# Side-chain swaps in a minibinder for a sulfotransferase domain-containing protein

The target was a sulfotransferase domain-containing protein from Gammaproteobacteria.

Target sequence: MTDISTSPESTLPKVTRVYQNHHIDSTRWQVLKPRPDDIIVATTQKSGTTWVQKIVSLLIFQNEEPSGPFHDISVYVDMRLSDREELAKTLEAQSHRRFLKTHLALDGFPFHPEVKHIFVSRDGRDMAMSLWNNYHNYSPDFLEMIVNYPGRVGDAFPPAGDDIHEFLDNWLSKGWFDWEGDGYPYWSNLHCVKTWWEYRHLPNILFVHYADLLKDRQGQIKRIADFLNIDVTPEYLETVTEDASFDSMKKKAGQDIPMAKLFFEGGSDIFINKGTNGRWKDVMTPEQLALYDRRIEALLTPECAHWLEHGGTIE

Starting binder: MVDFELVLETLKNLTAEKFREIWRIYKESIATGDNSEKARLARKVVKVIYEIVADPDPDFFAVYLR

Here is the predicted structure of the unmutated complex.
Amino acid sequence: MTDISTSPESTLPKVTRVYQNHHIDSTRWQVLKPRPDDIIVATTQKSGTTWVQKIVSLLIFQNEEPSGPFHDISVYVDMRLSDREELAKTLEAQSHRRFLKTHLALDGFPFHPEVKHIFVSRDGRDMAMSLWNNYHNYSPDFLEMIVNYPGRVGDAFPPAGDDIHEFLDNWLSKGWFDWEGDGYPYWSNLHCVKTWWEYRHLPNILFVHYADLLKDRQGQIKRIADFLNIDVTPEYLETVTEDASFDSMKKKAGQDIPMAKLFFEGGSDIFINKGTNGRWKDVMTPEQLALYDRRIEALLTPECAHWLEHGGTIE
Amino acid sequence: MVDFELVLETLKNLTAEKFREIWRIYKESIATGDNSEKARLARKVVKVIYEIVADPDPDFFAVYLR
């Protein structure tokens, strides 16, 4: 008797959900013709997406200067603002090794066994604090763009009220999509973690945690380079480590302060935070923490929950 | 086809009034199918702005600009 199929294809993730709202459209991945050397940077929101994209860029280009805006170099495929035909042309025109961004749970993402995927996440409570910092500071011009863009799909993004606890209560107990139970007014980071974690042992998925990047940036960069089969000299590894430091990246942020002021109340100080963890300890109530713990227990195994909270080695 | 340096220059000098003009041009270009240079620039500028500000990853926001 063959009890359970153990073939690689029978154990691979399958697309079982379609994510479509005012911001994302998971079907956009259908325009991609995968290349074996493609890299997927998949992240929960507020978990170090840009940090890992920068690291990957430095590893790919090394002594070359990438040409064009970073978003044309590292495409955010889920985002629906651009035309699908233009998206397809942009992806096919790239001659460098592609590193593409997604915020999709794996149940909405077309996994390809020859493509390398880096999944990035962070303590869920720290993600919520970082989301609130953006959510309640969007300017009227930002909101006009989000709410009134031509061809908006689904309900409008709801502006924040003044009360962080209303946001936290919703984020902990309400989903945007029918199959989610948290993450509102965004989509569920916890569900996303669950779907990727179920396949953590596949050889083409690397898990990277924000806390590990904070603690051992160089070690994590080397781990990423090895995973991507990119040879770096020890000297260049030190260069990447310095160029991907918070101080180095923050120095570049000063060049776009006028734009940050336009789109965030409070300017760049709001969205260029220190990236610190632990702010939830002074904000979340015991009732909210209990609710968070219940969501974690409902969705994640104890091992997954431990990794999400702390990072570290996955056995 | 849209000059990347012109996009960067536009972003570096962006004011609320300039953004609202670009936004108006963007919306009209989608509604009418206008493919003029001004419309193509507006579409590229709006796309870059949206990707920068709608993605809530604020720790490294500026890395999106070279």

Every structure and outcome here came from prediction, not measurement.

## T15F and F19E

The first variant combined T15F and F19E, and predicted binding was far weaker than for the starting design. Binder T15, in a loop, had only grazed target L262, whereas F19 in helix 2 had rested against target D141, M145 and F263. The variant could not be placed reliably. Glutamate probably suited this greasy patch and its acidic neighbour poorly, although neither swap was isolated. The starting design remained the current lead.

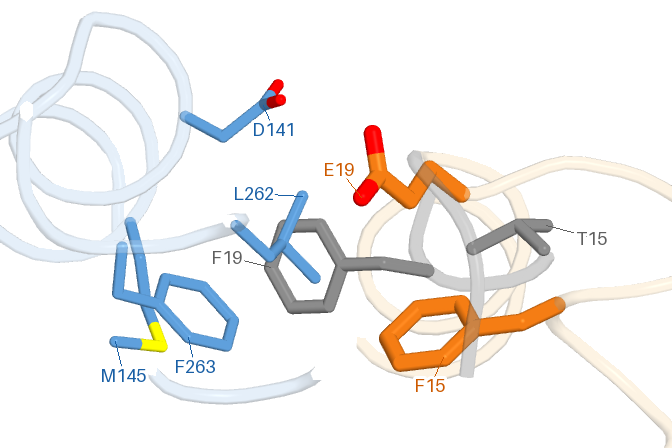
T15F and F19E laid onto the earlier pose near target D141, M145, L262 and F263, with old side chains gray, new ones orange and target residues blue. Each close-up shows one of several predicted models, with close polar atoms joined by dashes; the text goes by what most predictions agree on, which may be fewer bonds.

## A16Y and D55P

Pairing A16Y with D55P weakened predicted binding. In helix 2, the new tyrosine lay against target D141 and L262 and hydrogen-bonded to the K261 backbone. In the loop after helix 3, binder D55 had formed a salt bridge with target K101 and a hydrogen bond with H103. Proline instead met target Y138, I146, F157 and Y186, with a backbone hydrogen bond to H23, and the pose shifted. Losing the charged anchor may have outweighed these gains. Neither swap was kept.

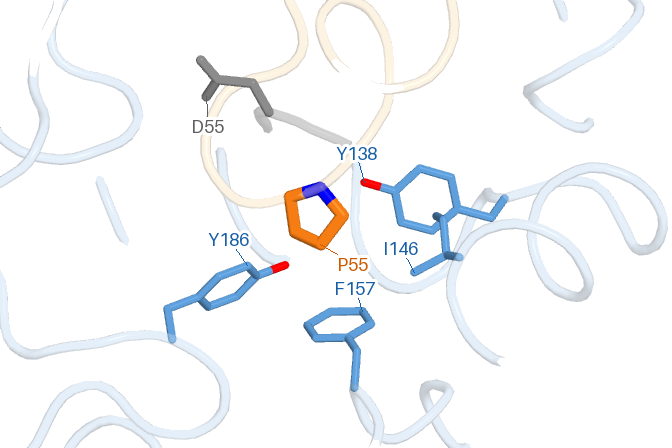
D55P, with the old binder laid onto the new pose, near target Y138, I146, F157 and Y186.

## V53I and F60N

With V53I and F60N, predicted binding was essentially unchanged. Isoleucine in helix 3 retained valine's contacts with target F142, F263 and F264 and added Y138 and F271. In helix 4, asparagine exchanged phenylalanine's packing against target T50, W51, F246 and M249 for hydrogen bonds to T50. The swaps may have been individually neutral or may have cancelled out, and the current lead stood.

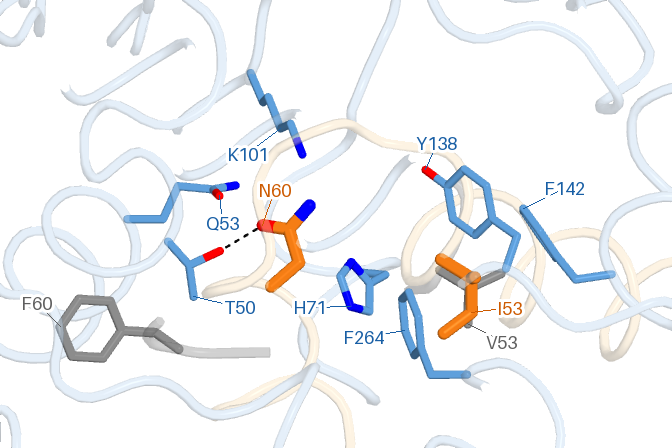
V53I and F60N among target T50, Q53, H71, K101, Y138, F142 and F264.

## T15R and F19V

The variant carrying T15R and F19V had far weaker predicted binding and was dropped. No dependable pose emerged, so its contacts could not be read. Valine was hydrophobic but perhaps too short to span target D141, M145 and F263 as the ring had. The arginine in the binder's loop could also have contributed.

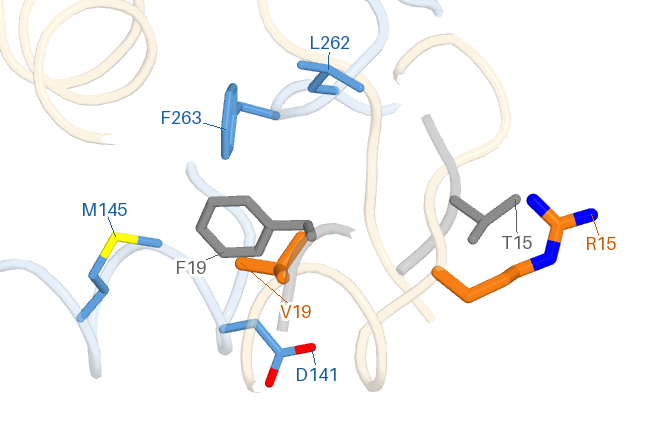
T15R and F19V with target D141, M145, L262 and F263.

## R20G and D55P

R20G together with D55P gave weaker predicted binding. Glycine removed a salt bridge from helix 2 to target D141. Proline again gave up target K101 and H103 for a hydrophobic patch around Y138, the pose moved, and binder P56 lost its backbone hydrogen bond to target K46. The repeated pattern cast suspicion on D55P, though it had not been tested alone. Both swaps were discarded.

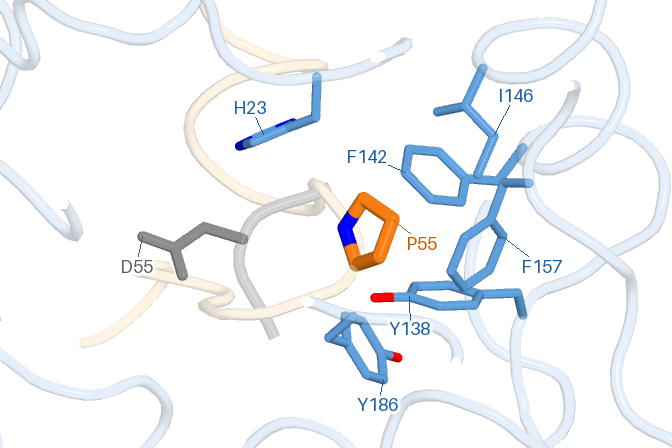
D55P, with the old binder laid onto the new pose, near target H23, Y138, F142, I146, F157 and Y186.

## F19I

On its own, F19I weakened predicted binding. Isoleucine touched target L262 and F263 but no longer reached D141 or M145, and binder Y50 also lost contact with target M145. Hydrophobicity alone was apparently insufficient here: a broad ring seemed to bridge the patch better than a branched chain. F19 was retained.

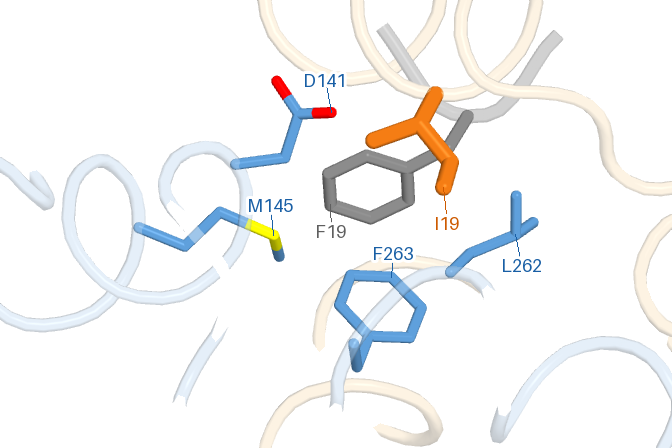
F19I beside target D141, M145, L262 and F263.

## K47A and F60S

Predicted binding became stronger with K47A and F60S, and this variant became the current lead. Alanine in helix 3 surrendered lysine's salt bridge to target D72, while serine in helix 4 replaced aromatic packing with a hydrogen bond to target T50. Elsewhere, binder Y50 gained a hydrogen bond to the backbone of target H22, and binder E51 gained one to target H71. Smaller side chains may have let the helices settle more comfortably, but neither swap could be credited separately.

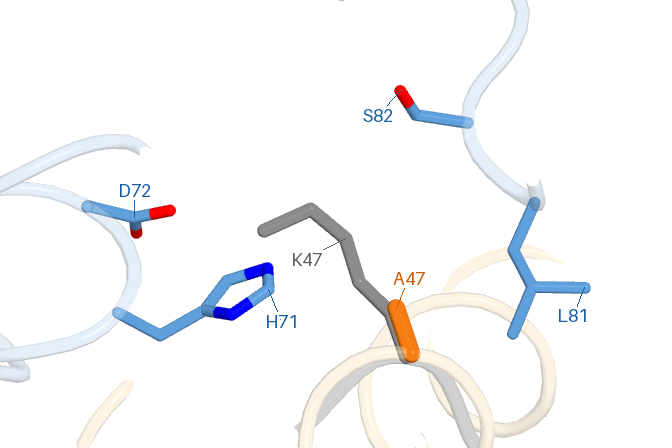
K47A near target H71, D72, L81 and S82.

## Y50F and R66Q

Adding Y50F and R66Q strengthened predicted binding. Without its hydroxyl, the helix 3 ring lost hydrogen bonds to target H22 and H23, yet it stayed against H23, M79, L81, M145 and I146 and also reached R80. The terminal glutamine brushed target K54 and K252, whereas arginine had found no lasting partner.

In the binder's loop, P56 gained a backbone hydrogen bond to target N134, and D57 a salt bridge to target K46. The largely nonpolar pocket plausibly suited phenylalanine, although the glutamine may have mattered too. Both swaps entered the current lead.

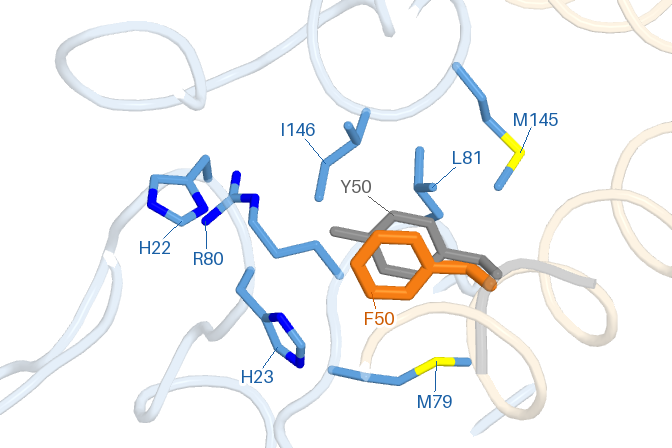
Y50F among target H22, H23, M79, R80, L81, M145 and I146.

## R20K

R20K left predicted binding about the same and was not adopted. Lysine preserved the positive charge in helix 2, but the salt bridge to target D141 dwindled to a glancing contact. That bridge therefore seemed to contribute little.

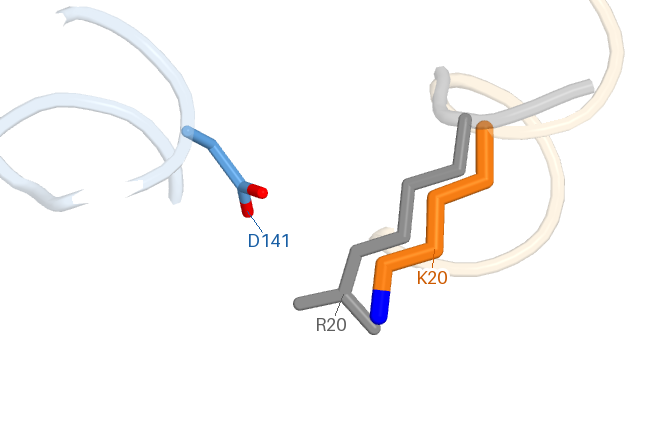
R20K beside target D141.

## W23Y

Predicted binding held steady with W23Y. Tryptophan in helix 2 had hydrogen-bonded to target E144 and lain against E144, M145 and Y149. Tyrosine kept only M145, and binder K27 lost its salt bridge to target E144. A smaller aromatic ring was apparently adequate, but the current lead kept W23.

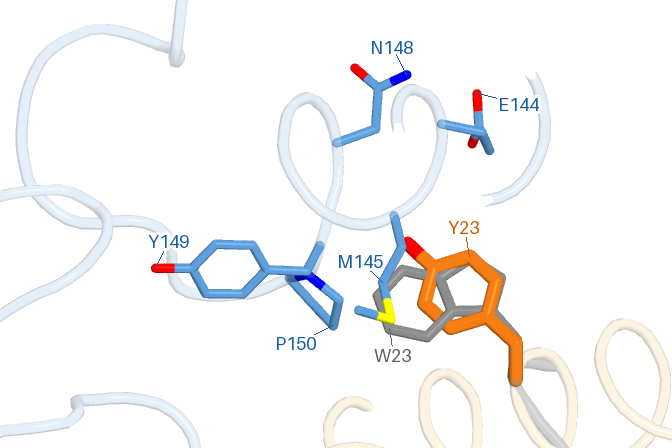
W23Y near target E144, M145, N148, Y149 and P150.

## L11F

The helix 1 swap L11F made predicted binding weaker. Both side chains touched target M259, so the local contacts did not explain the result. Farther away, binder F19 lost target L262, and binder P56 and D57 lost their hydrogen bond to target N134 and salt bridge to target K46, respectively. The bulkier ring may have disturbed how the binder sat, and leucine stayed.

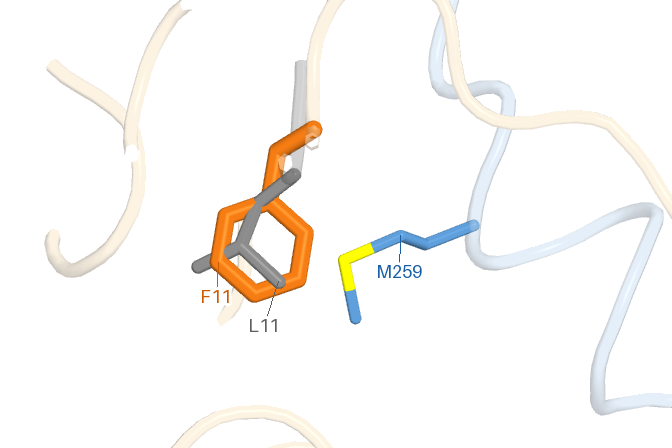
L11F beside target M259.

## F61Q and L65I

F61Q and L65I, both in helix 4, weakened predicted binding. Binder F61 had nestled among target I257, M259, A260, F264 and F271, and glutamine lost A260 and F264. Isoleucine did not maintain leucine's contact with target M259. Poorer coverage of this hydrophobic surface was a likely cause, though each swap's share was unresolved. Neither was carried forward.

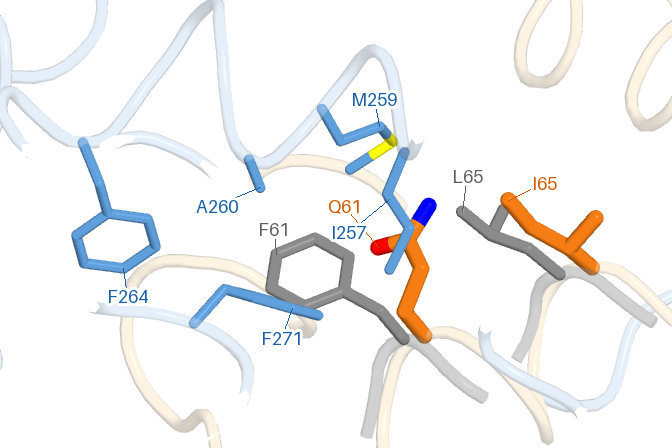
F61Q and L65I near target I257, M259, A260, F264 and F271.

## D59S

D59S made no appreciable difference to predicted binding. Aspartate in helix 4 had touched target T50, F246 and M249 and hydrogen-bonded to the W51 backbone, while serine kept only M249. Binder D57 also lost its salt bridge to target K46 and hydrogen bonds to T49 and T50. The contacts did not explain why these losses were tolerated. The current lead was unchanged.

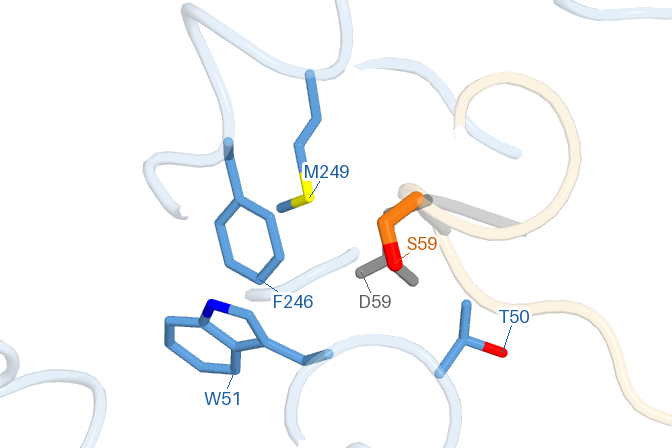
D59S among target T50, W51, F246 and M249.

## A16G

The A16G variant roughly matched the current lead in predicted binding and was set aside. Alanine and glycine alike only skimmed target D141 and L262, suggesting that this methyl group on helix 2 did little at the interface.

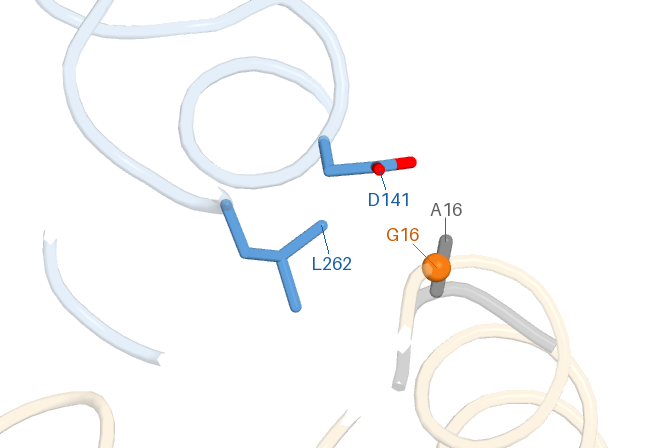
A16G near target D141 and L262.

## F4S

With F4S, predicted binding was stronger. Serine in helix 1 preserved the contact with target P69 and added a hydrogen bond to D72. Binder E5 and V7 also came to rest against target P69 and H71, respectively. A small polar residue probably let the helix approach more closely while offering the aspartate a partner. The swap was kept.

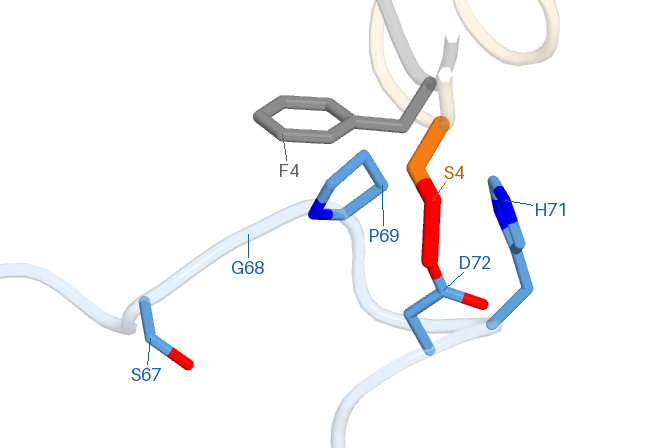
F4S near target S67, G68, P69, H71 and D72.

## The design with F4S, K47A, Y50F, F60S and R66Q

The best design overall carried these five swaps. Its interface was modelled with confidence, and its predicted binding was far stronger than that of the starting design.

Final binder: MVDSELVLETLKNLTAEKFREIWRIYKESIATGDNSEKARLARKVVAVIFEIVADPDPDSFAVYLQ

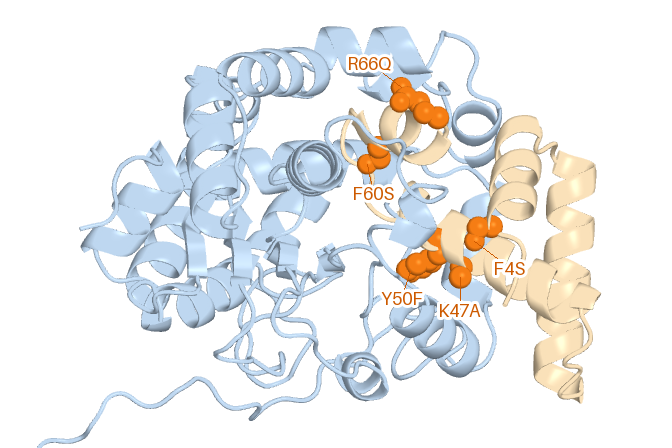
The final complex, with the target pale blue, the binder pale orange and side chains that differ from the start as orange spheres.

## What the target asked of a binder

The predictions favored well-fitted hydrophobic side chains at the main contact patches. The clearest case was binder F19, whose ring spanned target M145 and F263. Binder F50 filled the pocket lined by target M79, L81 and I146, while binder L11, F61 and L65 gathered around target M259. Among polar positions, paired swaps pointed to keeping aspartate at binder position 55, near target H103.

Small residues were favored elsewhere: serine at binder position 4 near target D72 and, as a pair, alanine at 47 and serine at 60, the latter bonding to target T50. Binder positions 16, 20, 23 and 59 tolerated modest swaps, and a lost salt bridge or hydrogen bond did not always carry a cost.

The predictions argued against replacing the ring at binder position 19 or enlarging L11. With less certainty, because the swaps came in pairs, they also disfavored proline at 55 and thinning the hydrophobic contacts at 61 and 65.